# Substitutions in an antibody Fv designed against ribonuclease VapC

The target was the bacterial ribonuclease VapC: MRYLVDADWLIDATVGRPAAVRTLDCLSTDGLAVSIIAVAEIYEGAFATADPAATLAAFREFLGSYAILPLTDPIIERFARPRAAPRQQGHLIPDMDLLIAATAVEEDLTLVSRNLRHFERIPNLKRYQSS

The starting Fv, with heavy (H:) and light (L:) chains each numbered sequentially: VH: QVKLVESGGGVVQPGRSLRLSCEASGFNVLAYAIHWVRQAPGKGLEWVAVISFFGDIKYYADSVKGRFTISRDNSKNTVFMQMDSLRAEDTAVYYCHRPRFHADPNSDYWGQGTLVTVSS VL: DIQMTQSPSTLSASVGDRVTITCRASQFIDIFLAWYQQKPGKAPKLLIYKSSNLQSGVPSRFSGSGSETHFTLTISSLQPDDVATYYCQETYSNPYTFGQGTKVEIK

Backbone model:
Amino acid sequence: MRYLVDADWLIDATVGRPAAVRTLDCLSTDGLAVSIIAVAEIYEGAFATADPAATLAAFREFLGSYAILPLTDPIIERFARPRAAPRQQGHLIPDMDLLIAATAVEEDLTLVSRNLRHFERIPNLKRYQSS
Amino acid sequence: QVKLVESGGGVVQPGRSLRLSCEASGFNVLAYAIHWVRQAPGKGLEWVAVISFFGDIKYYADSVKGRFTISRDNSKNTVFMQMDSLRAEDTAVYYCHRPRFHADPNSDYWGQGTLVTVSS
Amino acid sequence: DIQMTQSPSTLSASVGDRVTITCRASQFIDIFLAWYQQKPGKAPKLLIYKSSNLQSGVPSRFSGSGSETHFTLTISSLQPDDVATYYCQETYSNPYTFGQGTKVEIK
């Protein structure tokens, strides 16, 4: 298991965007995981559709190809430390992003996300750089 | 367990319409990209159209653009292809195809095809 | 659109021969090429995905290689069950274009 895929890449793959489909296909050889937090973001999208129940069922089936990582006590501890940190952080990192990053760091995974700017400030976070 | 069954083929005159169906079982058709591929008698495979998972993204081969429309009915777990203004060149066996998607190496599935014959 | 050109169009070989089929893309497709086998009256069957990955259940005498624009399918020792038409398909971008096919026959 090498990569943790953020919701933005997963959404792009579900709508068939070629670059996302190809990239995830290449990375899948080394193992793809998804944080339970990213799953929550994907499920949120289902409730905006005309048929939320059918959409949610489809997302569950699509996500069946991924290892879904829970929030564990070590991940929560890692999440909590930066939130207690003083003003040196500057702007707040959204809680959902910080939980995803804490998952990536604790599980020693490379984060695959388009929103790399939020994640630049997180120490020890490995980030996938697409071409 | 996973199965795709095409139906709706037949013999029609040029300029007429047909609607093909691809009924899925063993999986949720909304969770996958579904393609149509055709093969004229004695000829090679030709990709025709795709409807992506969950999106409005549909793509067509130039040979069928403006005449063919792919769609999906989730309540029937079925993908359709409406074929209007049919031409003799559209005579083919039409396959419904669910191609491999990245994490599952055993996920490439084809129906057995339905024959469309366009002749006077 | 990406054009895929297969060579040869027809190939005759003896049982046990090494058979090589080539496929060239009109533009860069990285490793996103699949190989299909089709027997008369049947739907195609996936053999190779992402240029070199053997699909489950496919005999190990089949192998694939290549990247960018030049790809090969190899049958290390042709068997009677391998008589079929073989297609490459780019899976890089829509439309996912097929090659014109290579018919493999036994002498």

All structures and effects described here were computed, and none was confirmed by experiment.

## L:Y92->L

The first candidate, L:Y92->L, decreased predicted affinity sharply relative to the starting design, which remained the reference. In CDR-L3, L:Y92 had packed against target R22 and hydrogen-bonded to it through the backbone. With leucine, the complex could not be modelled reliably. An aromatic ring offers arginine a flat face that leucine lacks, which may explain the loss.

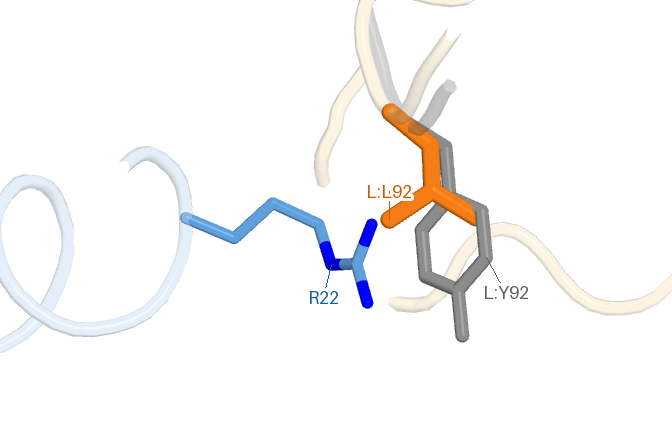
L:Y92->L overlaid on the reference pose beside target R22, with the old side chain gray, the new one orange and target residues blue. Dashes in these pictures mark polar contacts in a single prediction; the description keeps to bonds found in a majority of the models.

## H:S52->F, H:F53->L, H:R100->K and L:K50->Y

Together, H:S52->F, H:F53->L, H:R100->K and L:K50->Y left predicted affinity about level, and the reference stayed. In CDR-H2, H:F52 traded serine's hydrogen bond to the target V15 backbone for packing on V15 and G16, while H:L53 still touched T14 and F62.

Both salt bridges to target D25 disappeared, as did a hydrogen bond to T29, although L:Y50 kept the packing and the bond to D25's backbone. New contacts from H:H102 to D25 and H:A103 to S28 may have compensated.

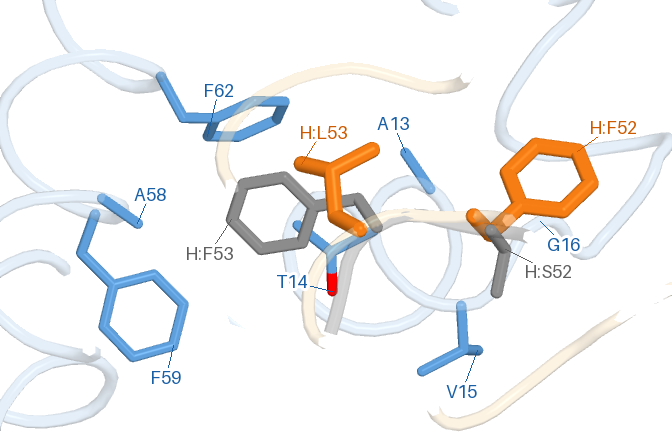
H:F53->L and H:S52->F with target T14, V15, G16 and F62.

## L:Y92->F

Predicted affinity decreased with L:Y92->F, which was set aside. Phenylalanine preserved both the packing and the backbone hydrogen bond with target R22, so the contacts did not explain the drop. Comparison with the costlier leucine suggested that the ring supplied much of tyrosine's value and the hydroxyl added something further.

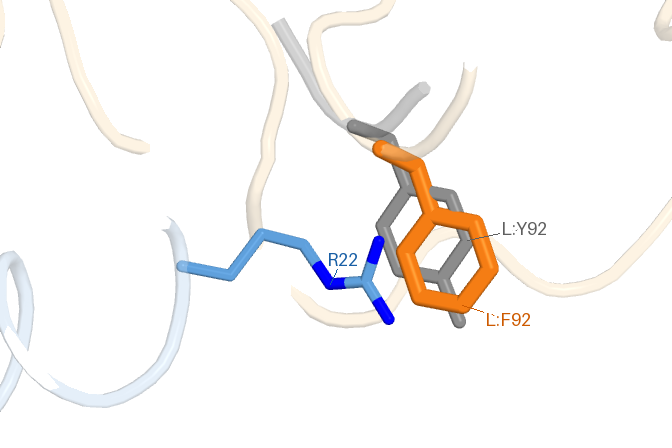
L:Y92->F beside target R22.

## H:F53->P

H:F53->P increased predicted affinity, and this candidate became the reference. Phenylalanine had packed on target T14 and F62. Proline kept only T14, but neighboring H:S52 gained packing on V15. Because proline restricts the backbone, it may have held CDR-H2 in a shape that suited this patch, outweighing the lost aromatic contact.

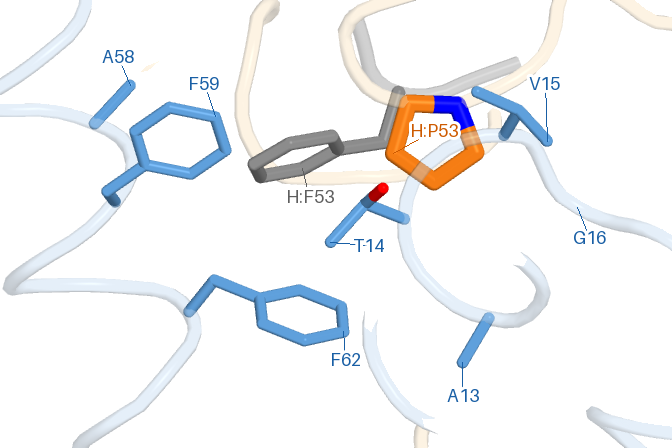
H:F53->P with target T14, V15 and F62.

## H:A103->V

With H:A103->V, predicted affinity held steady and the reference was unchanged. In CDR-H3, alanine had made a backbone hydrogen bond to target S28. The bulkier valine packed on S65 and Y66 instead, while H:H102 picked up a backbone bond to S28. The loop appeared to redistribute its contacts without net benefit.

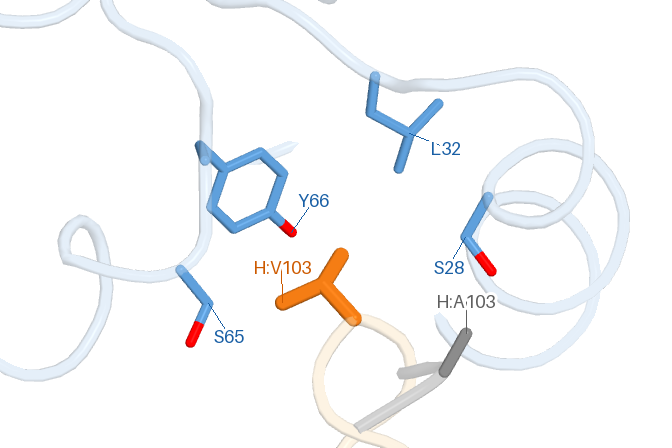
H:A103->V with target S28, S65 and Y66, the old binder overlaid on the new pose.

## H:L30->D and L:Y92->D

Pairing H:L30->D with L:Y92->D caused a large decrease in predicted affinity, and both were dropped. No dependable pose emerged. H:L30 in CDR-H1 had rested on target T55 and A58, where a carboxylate would probably be costly to bury. Aspartate at L:92 might seem a natural partner for target R22, but it removed the ring that earlier candidates had favored. Either substitution could have been responsible.

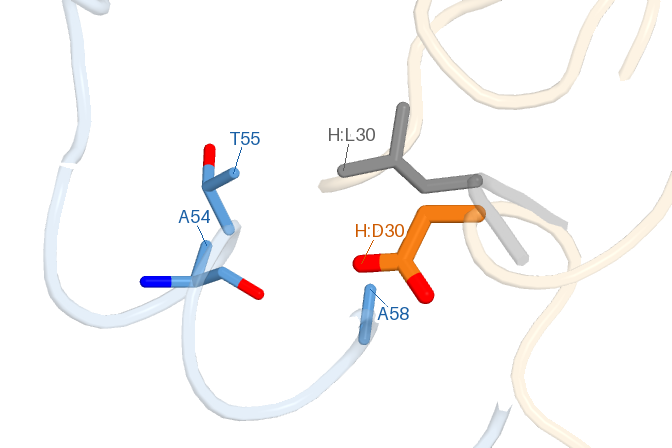
H:L30->D overlaid on the reference pose near target A54, T55 and A58.

## H:A31->P, H:I57->Y, H:R100->F and L:N94->F

Predicted affinity fell steeply for the candidate carrying H:A31->P, H:I57->Y, H:R100->F and L:N94->F, so the reference stood. H:P31 packed on target A58 and F62 instead of A58 and E61, and adjacent H:Y32 lost its hydrogen bond and packing with E61. H:Y57 only grazed V15, which isoleucine had packed against, H:F100 lost the D25 salt bridge, and H:F54 left T14.

Gains, including L:F94 packing on target P18, evidently fell short. Since losing the D25 bridges had been tolerated earlier, the disruption around E61 was a plausible contributor, though it was not isolated.

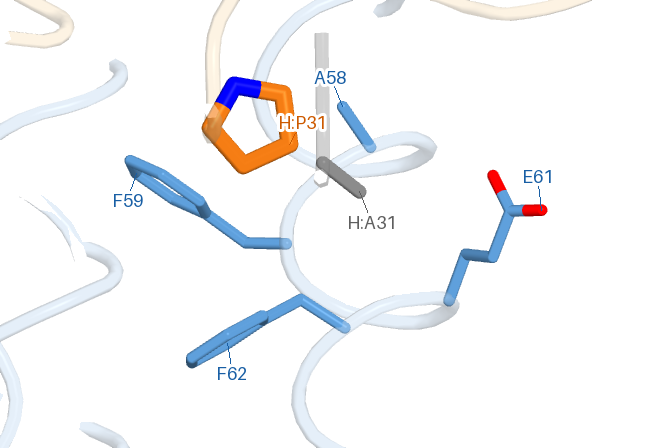
H:A31->P with target A58, E61 and F62.

## H:N28->T, H:S52->V, H:P53->F and H:F101->R

Combining H:N28->T, H:S52->V, H:P53->F and H:F101->R made little difference to predicted affinity, and none was carried forward. H:T28 gave up packing on target A58 but kept the backbone hydrogen bond to E61 and added another. H:V52 packed on V15 without serine's hydrogen bond, and the restored H:F53 reached T14, A58 and F62. H:R101 lay against F62 as phenylalanine had, plausibly using its long, flat-ended side chain. Gains elsewhere may have masked the cost of removing proline.

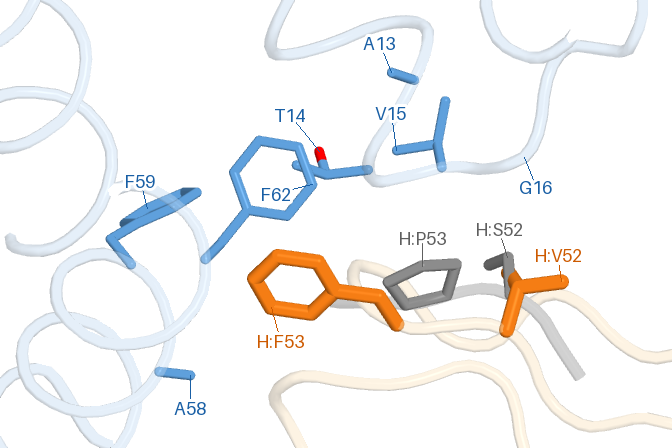
H:P53->F and H:S52->V with target T14, V15, A58 and F62.

## H:S52->T

The substitution H:S52->T decreased predicted affinity and was not kept. Threonine retained serine's hydrogen bond and packing with target V15 and also touched G16, so the contacts offered no explanation. Its extra methyl might have strained the loop, but branched valine had been tolerated in a different combination, arguing against a general rule.

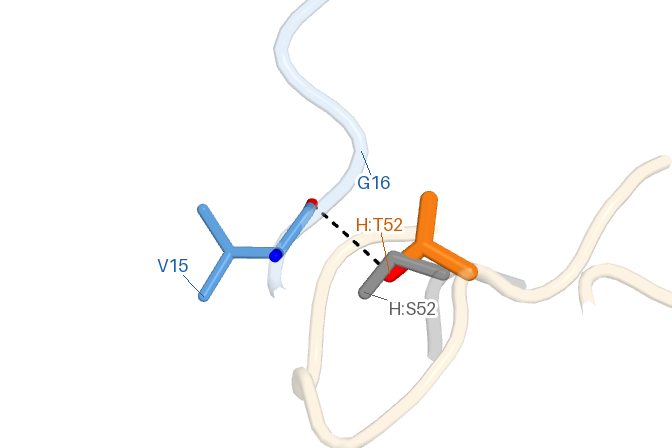
H:S52->T beside target V15 and G16.

## L:S93->D and L:Y96->W

An increase in predicted affinity followed L:S93->D and L:Y96->W, and both entered the reference. L:S93 had brushed target R22, and aspartate brushed both R22 and P18. Neither residue at L:96 contacted the target consistently. The acid may have been attracted to R22 from a distance, or tryptophan may have supported the surrounding loops, but the contacts established neither explanation.

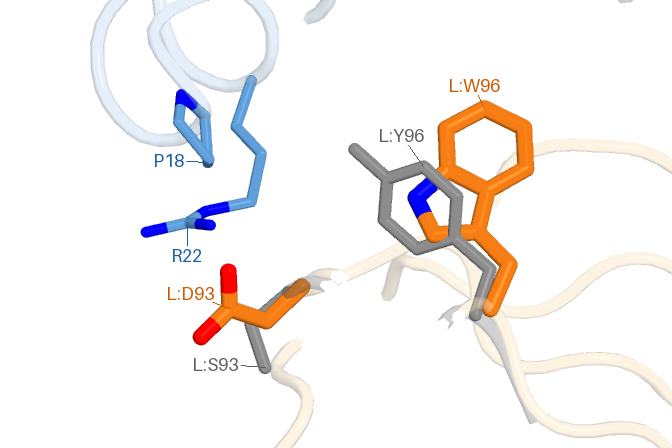
L:S93->D and L:Y96->W with target P18 and R22.

## H:L30->F, H:S52->D, H:F101->N and H:H102->N

The set H:L30->F, H:S52->D, H:F101->N and H:H102->N greatly decreased predicted affinity and was discarded. Its pose was too uncertain to interpret. In the reference, H:L30 had packed on target A58, H:S52 on V15 and H:F101 on F62. H:H102 had packed on L24 and D25 and hydrogen-bonded with S28 and Y66. Two small amides probably could not replace the CDR-H3 rings, although the other substitutions may also have contributed.

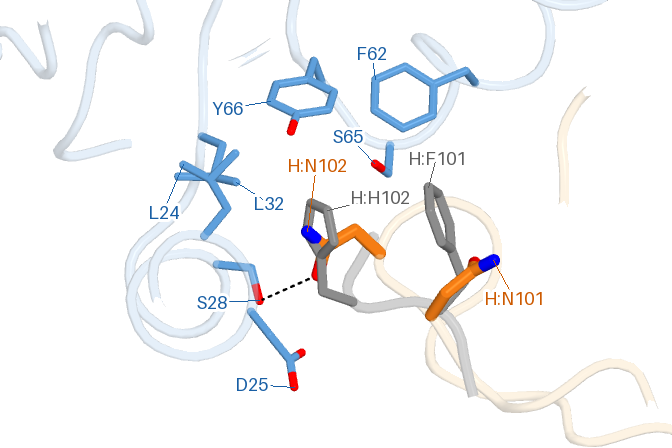
H:H102->N and H:F101->N with target L24, D25, S28, F62 and Y66.

## H:A31->G, L:F32->K, L:K50->V and L:D93->S

With H:A31->G, L:F32->K, L:K50->V and L:D93->S, predicted affinity dropped heavily, leaving the reference in place. There was no credible pose. L:F32 in CDR-L1 had packed on target R22 and C26, and lysine there could have repelled the arginine. Valine could not reproduce the polar bonds from L:K50 to D25 and T29. Glycine removed the methyl facing A58 and E61, and serine removed the acid near R22. These possible costs could not be separated.

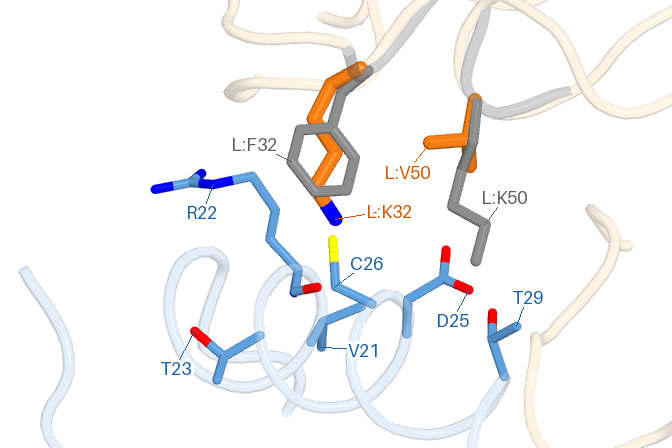
L:K50->V and L:F32->K overlaid on the reference pose near target R22, D25, C26 and T29.

## H:G55->P, L:F32->N, L:T91->I and L:D93->L

Introducing H:G55->P, L:F32->N, L:T91->I and L:D93->L produced a large decrease in predicted affinity, and the candidate went no further. Its placement on the target was unresolved. Of the replaced residues, only L:F32 had packed firmly, against target R22 and C26, making its ring a likely loss. However, L:T91 and L:D93 had also bordered R22, and proline could have distorted CDR-H2 even though H:G55 made no lasting contact.

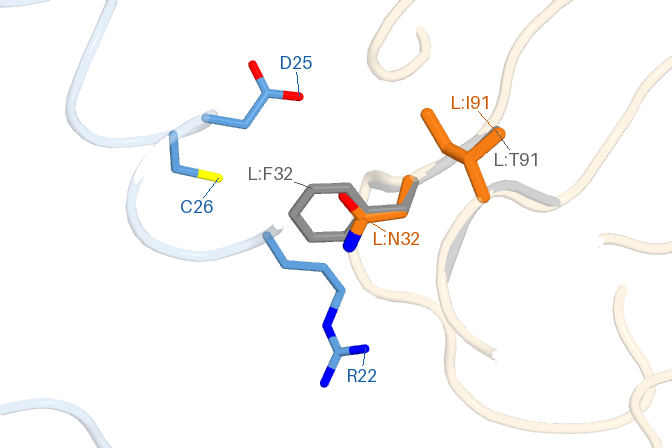
L:F32->N and L:T91->I overlaid on the reference pose near target R22, D25 and C26.

## H:L30->W and L:K50->D

Predicted affinity decreased markedly with H:L30->W and L:K50->D, and neither was retained. Again, no reliable complex was obtained. In CDR-L2, L:K50 had formed a salt bridge with target D25, so the reversal probably set two acids against each other. Tryptophan may also have been too bulky for leucine's place against A58.

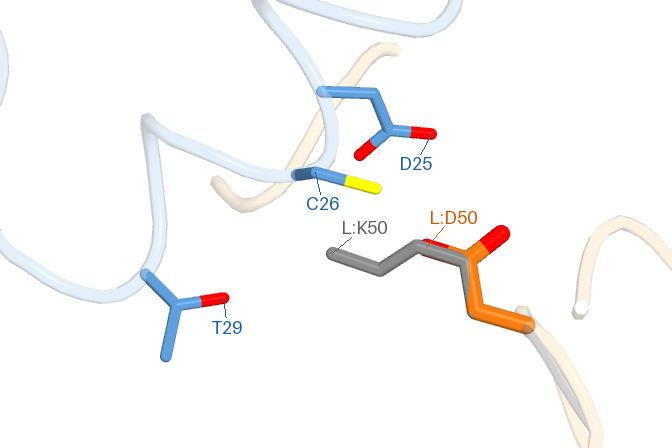
L:K50->D overlaid on the reference pose near target D25, C26 and T29.

## H:S52->Q, H:A103->V, H:D104->Q and L:P95->Y

The candidate with H:S52->Q, H:A103->V, H:D104->Q and L:P95->Y increased predicted affinity and became the reference. H:Q52 extended the packing from target V15 to G16, and H:V103 extended it from S65 to Y66. H:Q104 hydrogen-bonded to S65, which the shorter aspartate had only skimmed. Neither residue at L:95 engaged the target steadily.

Elsewhere, H:P53 gained packing on target V15 and L:N94 on P18, while H:A31 lost it on E61. Valine alone had been neutral in an earlier reference, so the benefit probably involved the other substitutions or their combination.

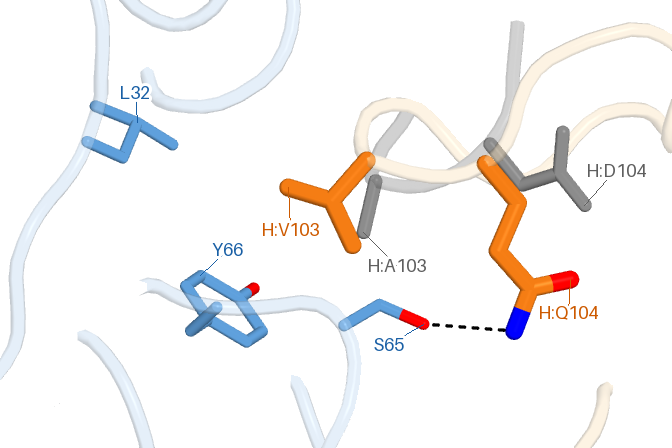
H:A103->V and H:D104->Q with target L32, S65 and Y66.

## H:F27->L and H:N28->R

H:F27->L with H:N28->R left predicted affinity essentially unchanged, and the reference was kept. H:27 stayed in marginal contact with target E61. H:R28 preserved asparagine's contacts with A58 and E61, added packing on A57 and E61, and formed a salt bridge with E61. The cost of desolvating those charges, or of losing the H:F27 ring, may have cancelled any gain.

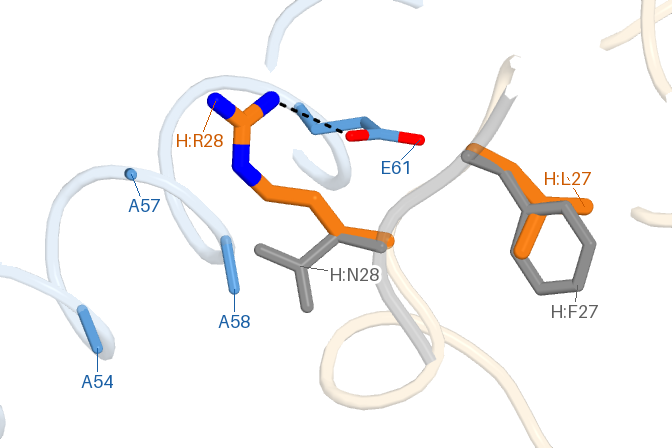
H:N28->R and H:F27->L with target A54, A57, A58 and E61.

## The resulting design and the target's preferences

The best design carried H:S52->Q, H:F53->P, H:A103->V, H:D104->Q, L:S93->D, L:P95->Y and L:Y96->W. Its predicted affinity was far above that of the start, and its interface was modelled with confidence.

Its sequence was: VH: QVKLVESGGGVVQPGRSLRLSCEASGFNVLAYAIHWVRQAPGKGLEWVAVIQPFGDIKYYADSVKGRFTISRDNSKNTVFMQMDSLRAEDTAVYYCHRPRFHVQPNSDYWGQGTLVTVSS VL: DIQMTQSPSTLSASVGDRVTITCRASQFIDIFLAWYQQKPGKAPKLLIYKSSNLQSGVPSRFSGSGSETHFTLTISSLQPDDVATYYCQETYDNYWTFGQGTKVEIK

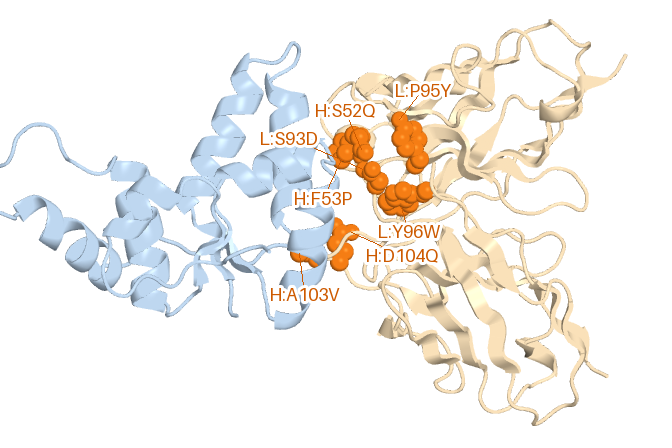
The final complex, with the target pale blue, the binder pale orange and side chains differing from the start as orange spheres.

Around target R22 and C26, the predictions favored aromatic rings: tyrosine at L:92, supported by single substitutions, and phenylalanine at L:32, supported only by combinations. Against target T14 and V15 they favored proline at H:53, with H:Q52 and H:I57 also covering V15. The target's A58 to F62 stretch was met by nonpolar H:L30, H:A31, H:F54 and H:F101, with H:N28 and H:Y32 hydrogen-bonding to E61.

H:H102 spanned target L24, D25, S28 and Y66, and the favored combination added nonpolar H:V103 and polar H:Q104 at S65. Basic H:R100 and L:K50 complemented target D25, although their salt bridges appeared replaceable.

The predictions argued against replacing L:Y92 and against threonine at H:52. Less certainly, because they came in combinations, they disfavored an acid at L:50, acidic or aromatic residues at H:30, proline or glycine at H:31, and asparagine at H:101 and H:102. Extra contacts alone did not reliably increase predicted affinity.